# A nanobody against an Ssb-like OB fold

A lysine on a loop of the target sits among aromatic and acidic side chains from a nanobody binder. The target is a single-stranded DNA binding protein with an Ssb-like OB fold, from the TACK group of archaea. All structures and changes in binding described here are computed, not measured.

Target sequence: MKINELKSGMRRIECQGKIIDIGEVRDVMTKFGETSRVATATLEDESGTIKLSLWNETIDNVKVNDTVKIENGYVTSFREEVQLNSGRYGKLTVIE

Starting nanobody: EVQLVESGGGLVQPGRSLTLSCAASGFTISNLLVTWYRQAPGKQRELVAFIYGGTTYYADSVKGRFTISRDNAKNSIYLQMNSLRPEDTALYYCAAAPYDGDDDFVAFAYWGQGTQVTVSS

Here is the predicted structure of the unmutated complex.
């Protein structure tokens, strides 16, 4: 799917694009109370950009300008800002 | 602006009950994952319960004693705490985040300031 086609509530997303920015790494708590690390990246394709959450070791394995593929991702929104996620059940692969 | 505000804490004797509330303003809470956490002095923050849609979850230490519920008309989440014990003494807070229904990885967008619960004779 192209980035401009992604809408809140979509699941089982396959999407590919380039990482153009990675924000600050933050320590956060998961829903079960465990500590994890998250950074918000920006993913770009020919149709636009979307925010992408990078979790834990994925933060260390992805760099700005990498091309990545998301499989079985999902889109959420909060206050009209959409985010793409791979989550626990999805996969993010650097394919350069 | 956007806020989560906890209330209902206080000092109670063991075996008594309290109801905590988590009220949202500036956004609708009913479509979000909402979690209650607690932190006692010198301890790590721990999960108490969460609710998303019709699904609830409870930590083993509170199962059967605590009930989380939602009131969409008041844009609020409640935690009914029965049979309180001294080990339930903690600062209790709620947090809210967008959620897909399955993922464990959730970055909570908003946290309340907390409400103190103290269970002592």
């Amino acid at each position: 799917m192209k980035i401009n086609e992604l809408k809140s509530g979509m699941r089982r997303i396959e999407c590919q694009g380039k990482i153009i920015d990675i924000g600050e790494v933050r320590d956060v708590m998961t829903k079960f109370g465990e500590t994890s690390r998250v950074a918000t990246a920006t993913l770009e394709d020919e149709s636009g950009t979307i925010k992408l959450s990078l979790w834990n070791e994925t933060i260390d394995n992805v760099k700005v300008n990498d091309t990545v593929k998301i499989e079985n991702g999902y889109v959420t929104s909060f206050r009209e800002e959409v985010q793409l996620n791979s989550g626990r059940y999805g996969k993010l692969t650097v394919i350069e | 602006e956007v806020q989560l505000v906890e209330s209902g804490g206080g000092l109670v004797q063991p075996g008594r009950s309290l109801t905590l509330s988590c009220a949202a303003s500036g956004f609708t809470i009913s479509n979000l994952l909402v979690t209650w956490y607690r932190q006692a002095p010198g301890k790590q923050r721990e999960l108490v319960a969460f609710i998303y849609g019709g699904t609830t979850y409870y930590a083993d230490s509170v199962k059967g004693r605590f009930t989380i519920s939602r009131d969409n008309a008041k844009n609020s989440i409640y935690l009914q705490m029965n049979s309180l014990r001294p080990e339930d003494t903690a600062l209790y807070y709620c947090a809210a985040a967008p959620y897909d229904g399955d993922d464990d990885f959730v970055a909570f967008a908003y946290w309340g300031q907390g409400t103190q619960v103290t269970v002592s004779s």

That lysine is target K31. Numbering runs sequentially along each chain, with no antibody scheme. Each round edits the baseline, the best binder so far.

## CDR3 around the target's K31 loop

Would a variant with D100->Y and D104->Q in CDR3 bind less well than the baseline?

Result: Yes, it is predicted to bind less well. Baseline D100 forms a salt bridge with target R11, and D104 pairs with target K31 and R88. Removing both charges may be costly, but the variant cannot be placed reliably, and neither edit is isolated.

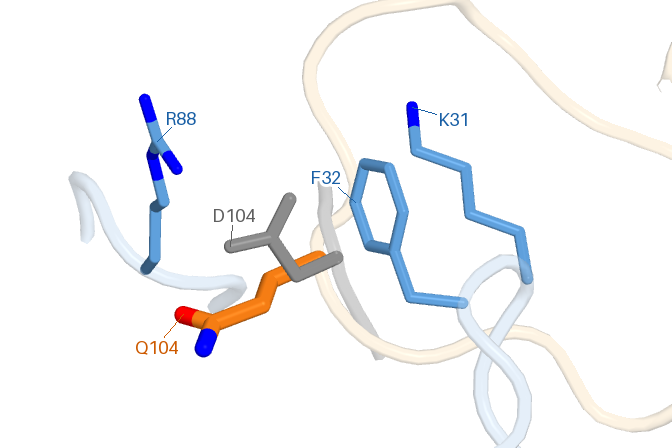
D104->Q beside target K31, F32 and R88, with the old side chain gray, the new one orange and target residues blue. The close-ups each come from a single predicted structure, whose polar contacts are dashed; some don't hold up in repeat predictions, and the text doesn't count them.

Does V106->L, also in CDR3, weaken or strengthen the association?

Result: It weakens the predicted association. The valine only grazes target M29, T30, K31 and W55. Leucine yields no dependable model, so any room for a larger side chain remains doubtful.

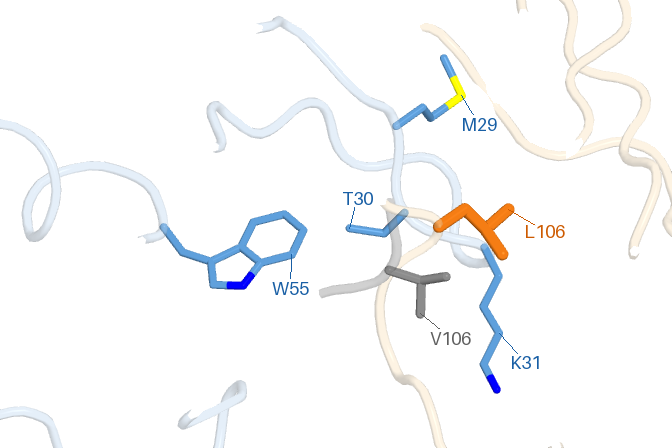
V106->L with target M29, T30, K31 and W55.

Is binding preserved with V106->I?

Result: No, predicted binding is reduced, and the arrangement is uncertain. Isoleucine keeps valine's branching near the backbone but, like leucine, adds a carbon. Both results suggest a size limit beside the target loop.

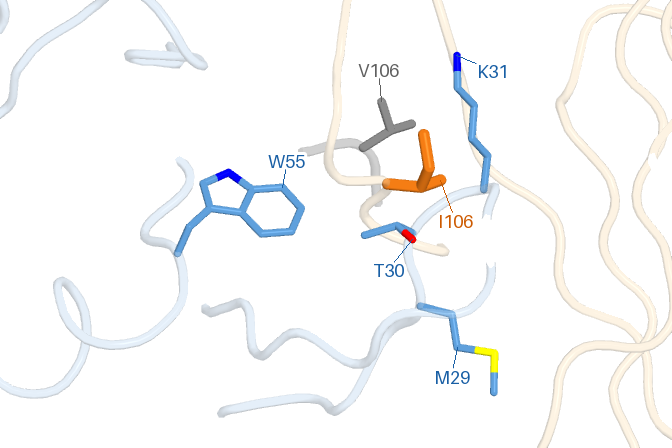
V106->I among target M29, T30, K31 and W55.

## The target's aromatic side chains

Suppose F27->V were present in CDR1. Would the nanobody become a poorer binder?

Result: Yes, a poorer one by prediction. F27 rests against target F78, which the shorter valine may struggle to reach, although its position is unresolved.

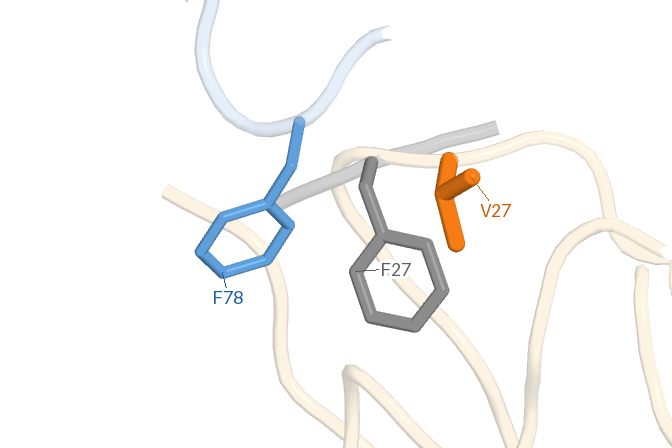
F27->V next to target F78.

Should A107->T in CDR3 go into affinity maturation?

Result: No; it seems to undermine predicted binding. The alanine lies against target W55. Threonine's branched, polar side chain may fit awkwardly there, but no trustworthy structure confirms this.

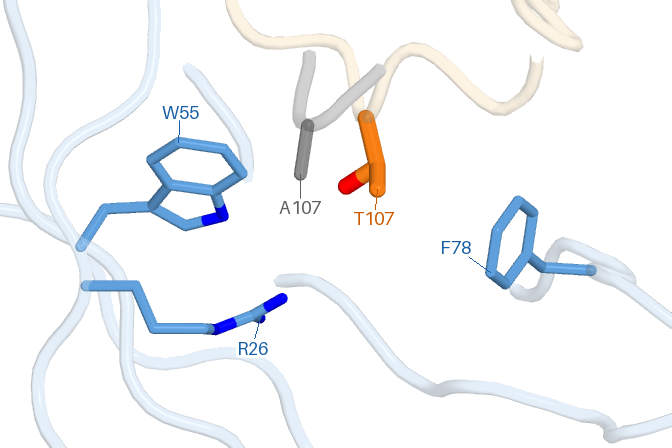
A107->T with target R26, W55 and F78.

What verdict would you give D103->W in CDR3?

Result: Unfavourable; computed binding goes down. D103 hydrogen-bonds to target Y74 and the backbone of R88, while its own backbone bonds to target K31. The variant's placement is unclear, but a bulky indole probably cannot sustain this compact polar network.

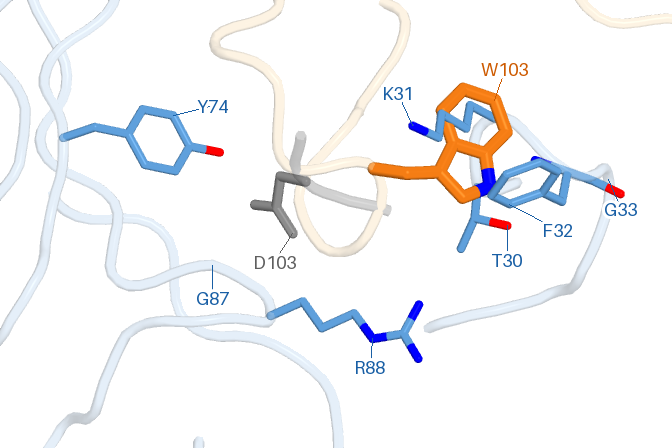
D103->W, laid onto the earlier design's pose, near target K31, Y74, G87 and R88.

## The K31 loop and R11

Would the CDR2 variant F50->Y bind less well than the baseline?

Result: Yes, less well according to the prediction. F50 contacts target K31 and F32. The added hydroxyl might lack a partner, but the model is too uncertain to tell.

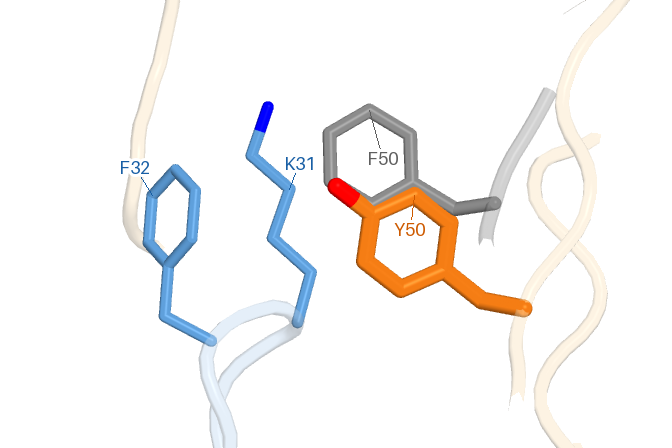
F50->Y beside target K31 and F32.

Does F108->W in CDR3 weaken or strengthen the association?

Result: It weakens the modelled association. F108 leans on target K31. The larger ring system may crowd the interface, though the variant has no reliable placement.

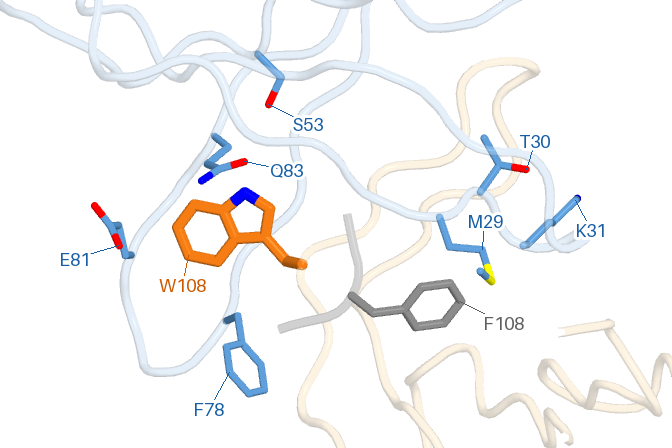
F108->W, overlaid on the earlier design's pose, near target M29, K31, F78 and Q83.

Is binding preserved with D102->L in CDR3?

Result: Yes, predicted binding is essentially preserved. Leucine gives up the salt bridge to target R11 but still touches target Y89, suggesting that this charge is dispensable. The starting nanobody remains the baseline.

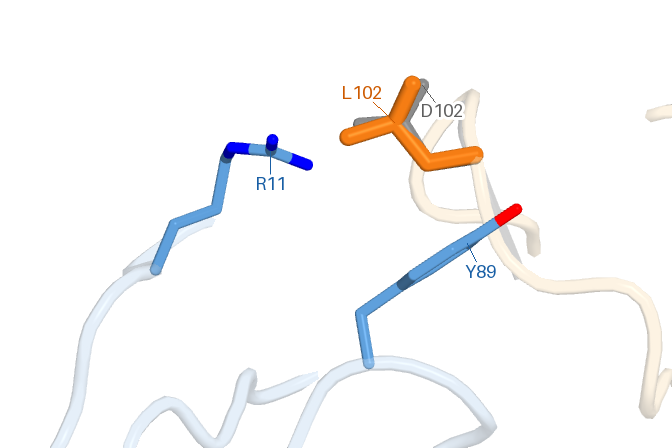
D102->L with target R11 and Y89.

## The surface around target W55

Suppose F105->Y were present in CDR3. Would the nanobody become a poorer binder?

Result: No, it is predicted to be a better one. The ring keeps its contacts with target W55, G87 and R88, adds target T30, and hydrogen-bonds to target N56. The hydroxyl plausibly helps by finding a partner while the packing survives. Y105 joins the baseline.

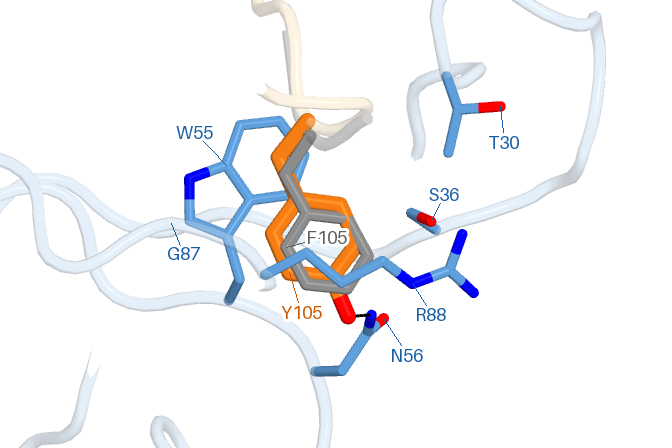
F105->Y amid target T30, W55, N56, G87 and R88.

Should F50->W and A107->E go into affinity maturation together?

Result: Yes; they seem to boost predicted binding. W50 retains contact with target K31 and F32 and adds a hydrogen bond to the K31 backbone. E107 still meets target W55, reaches V28 and F78, and forms a salt bridge with target R26.

Elsewhere, binder A109 gains a backbone hydrogen bond to target R79, while binder D104 loses one to K31. Neither edit can take sole credit, and both are carried forward.

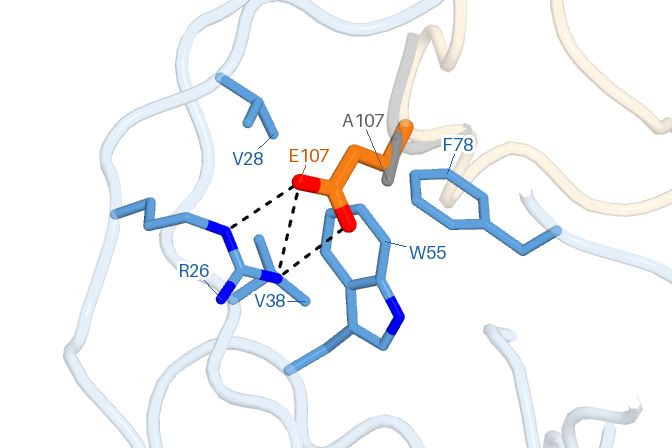
A107->E with target R26, V28, W55 and F78.

What verdict would you give E107->P?

Result: Unfavourable; computed binding goes down. Proline keeps only the contact with target W55, losing the R26 salt bridge, and binder A109 loses its bond to target R79. With W50 unchanged, this supports a role for the glutamate, though proline may also distort the loop. E107 stays.

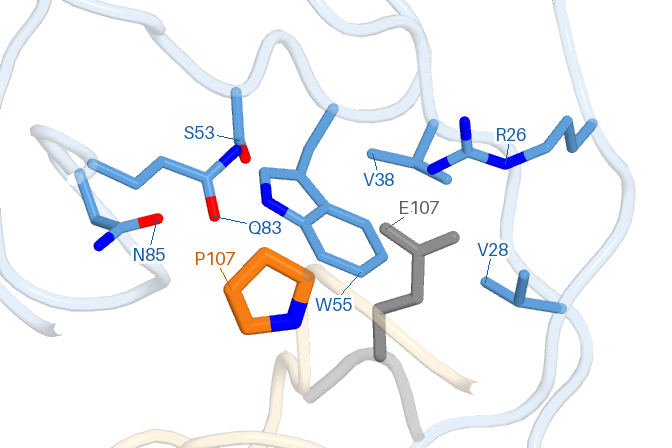
E107->P near target R26, V28 and W55.

## CDR3 along target Y74 to F78

Would the P98->L variant bind less well than the baseline?

Result: Yes, it is predicted to bind far less well. P98 sits against target S77 and F78, and its rigid ring may help shape CDR3. With leucine, no convincing complex emerges.

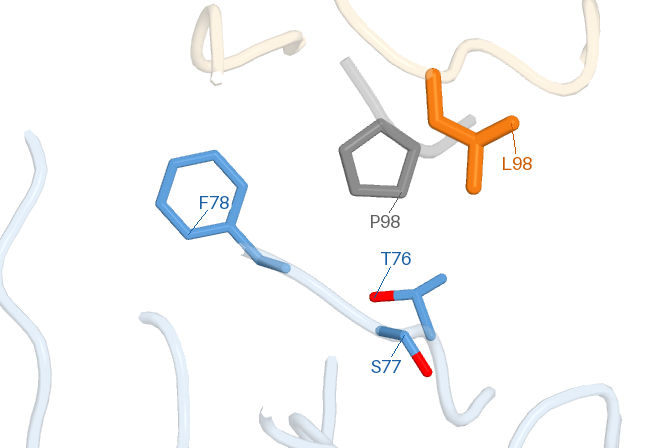
P98->L beside target T76, S77 and F78.

Does D100->M weaken or strengthen the association?

Result: It weakens the predicted association. In this baseline, D100 rests on target Y74. Methionine keeps that contact and adds target G9, R11 and T76, including a backbone hydrogen bond to R11, while binder Y105 loses target G87. These mostly added contacts do not explain the decline.

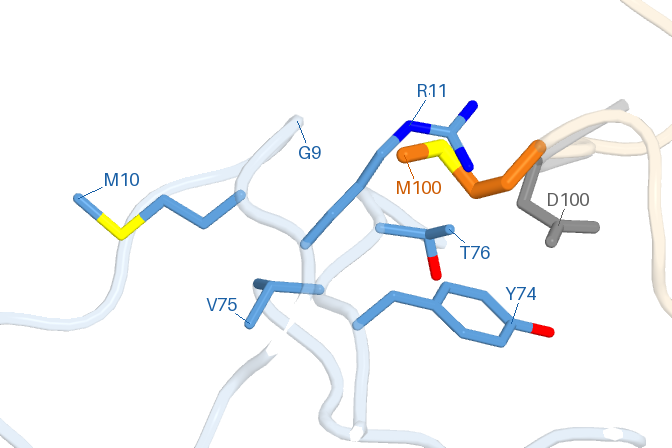
D100->M with target G9, R11, Y74 and T76.

Is binding preserved with P98->T and D104->E together?

Result: No, modelled binding is reduced. T98 touches target T76 and bonds to the S77 backbone but leaves F78. E104 keeps the salt bridge to target R88 and touches F32, yet loses the K31 bridge and Y89 hydrogen bond. Binder D103 also loses its bond to K31. Either edit could be responsible, and neither is kept.

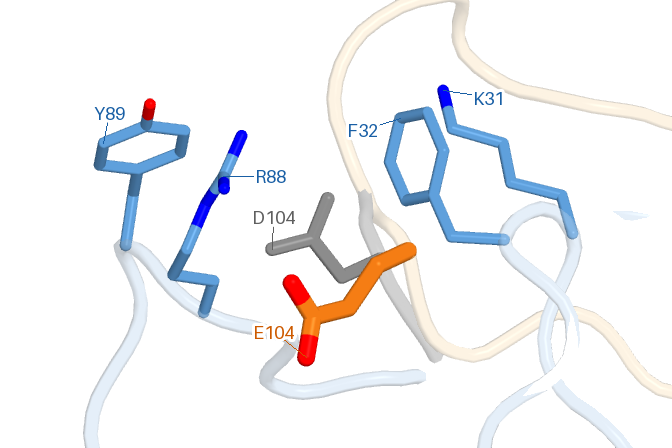
D104->E among target K31, F32, R88 and Y89.

Suppose D103->L and F108->Y were present. Would the nanobody become a poorer binder?

Result: Yes, a far poorer one by prediction. Leucine cannot reproduce D103's side-chain hydrogen bonding around target Y74 and R88, while baseline F108 now only brushes target M29, F78 and R79. Losing the aspartate is a plausible cause, but the edits are paired and the geometry is uncertain.

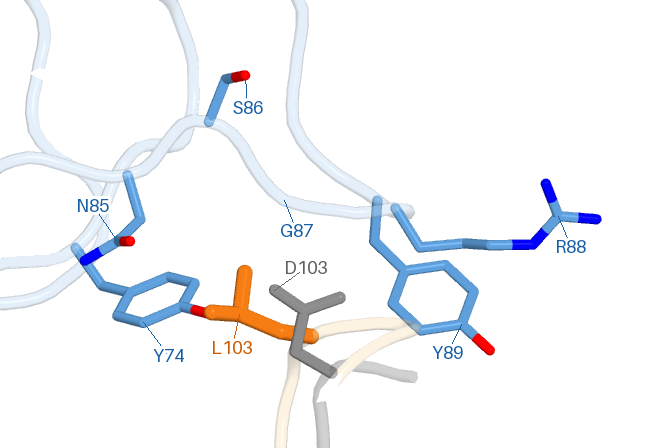
D103->L, laid onto the earlier design's pose, near target Y74, G87 and R88.

## The patch around target F78 and R79

Should F108->N go into affinity maturation?

Result: Yes; it seems to boost predicted binding greatly. Where phenylalanine makes glancing contacts, asparagine settles against target F78 and hydrogen-bonds to target Q83. Binder D104 also regains its backbone bond with target K31. A small polar group appears to suit this spot better than the aromatics tried. N108 enters the baseline.

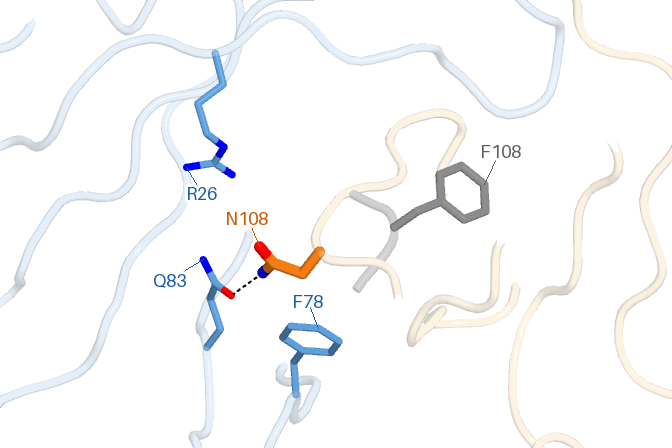
F108->N, with the old binder laid onto the new pose, near target R26, F78 and Q83.

What verdict would you give Y110->E in CDR3?

Result: Favourable; computed binding goes up. Tyrosine lies against target F78 and R79, whereas glutamate only skims F78 and shows no salt bridge. Meanwhile, binder F27 and L32 regain contact with F78, and binder V2 with R79. Removing the ring may let these neighbours settle closer. The edit is kept.

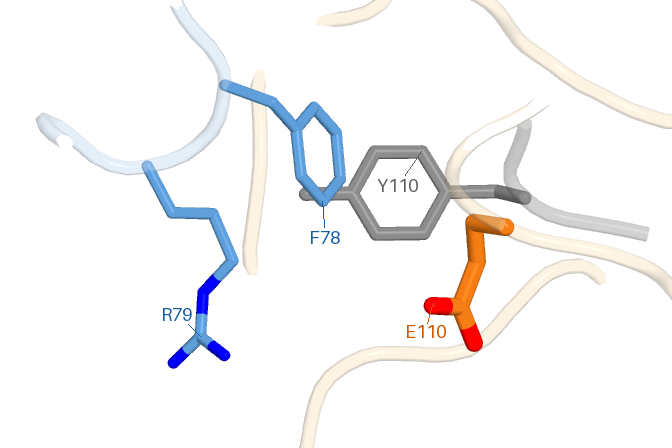
Y110->E beside target F78 and R79.

## The whole interface

The best design of the series carries F50->W, F105->Y, A107->E, F108->N and Y110->E. It is predicted to bind far better than the start, with a confidently modelled interface.

Final nanobody: EVQLVESGGGLVQPGRSLTLSCAASGFTISNLLVTWYRQAPGKQRELVAWIYGGTTYYADSVKGRFTISRDNAKNSIYLQMNSLRPEDTALYYCAAAPYDGDDDYVENAEWGQGTQVTVSS

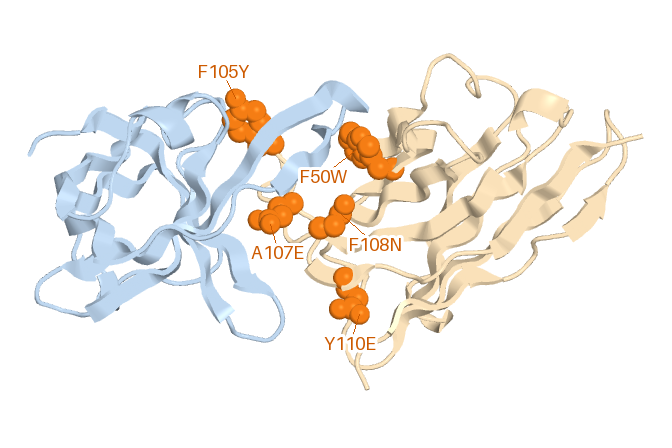
The whole final complex, with the target pale blue, the binder pale orange and side chains that differ from the start as orange spheres.

The predictions favour a CDR3 that combines packing with well-placed polar groups. Binder D103 bonds to target Y74, D104 pairs with target K31 and R88, and E107 pairs with target R26. Binder Y105 covers target W55 while bonding to N56, and the small amide of N108 reaches target Q83.

Around this core, they favour binder F27, L32 and P98 against target F78, and glutamate over tyrosine at 110. Tryptophan at 50 meets the target's K31 loop, although its benefit is seen only together with E107.

They disfavour enlarging binder V106, shrinking F27 to valine, replacing P98, putting bulky nonpolar groups at 100 or 103, using threonine or proline at 107, and placing aromatics at 108. The shape and polar partners of a side chain appear to matter more here than how much of the target it touches.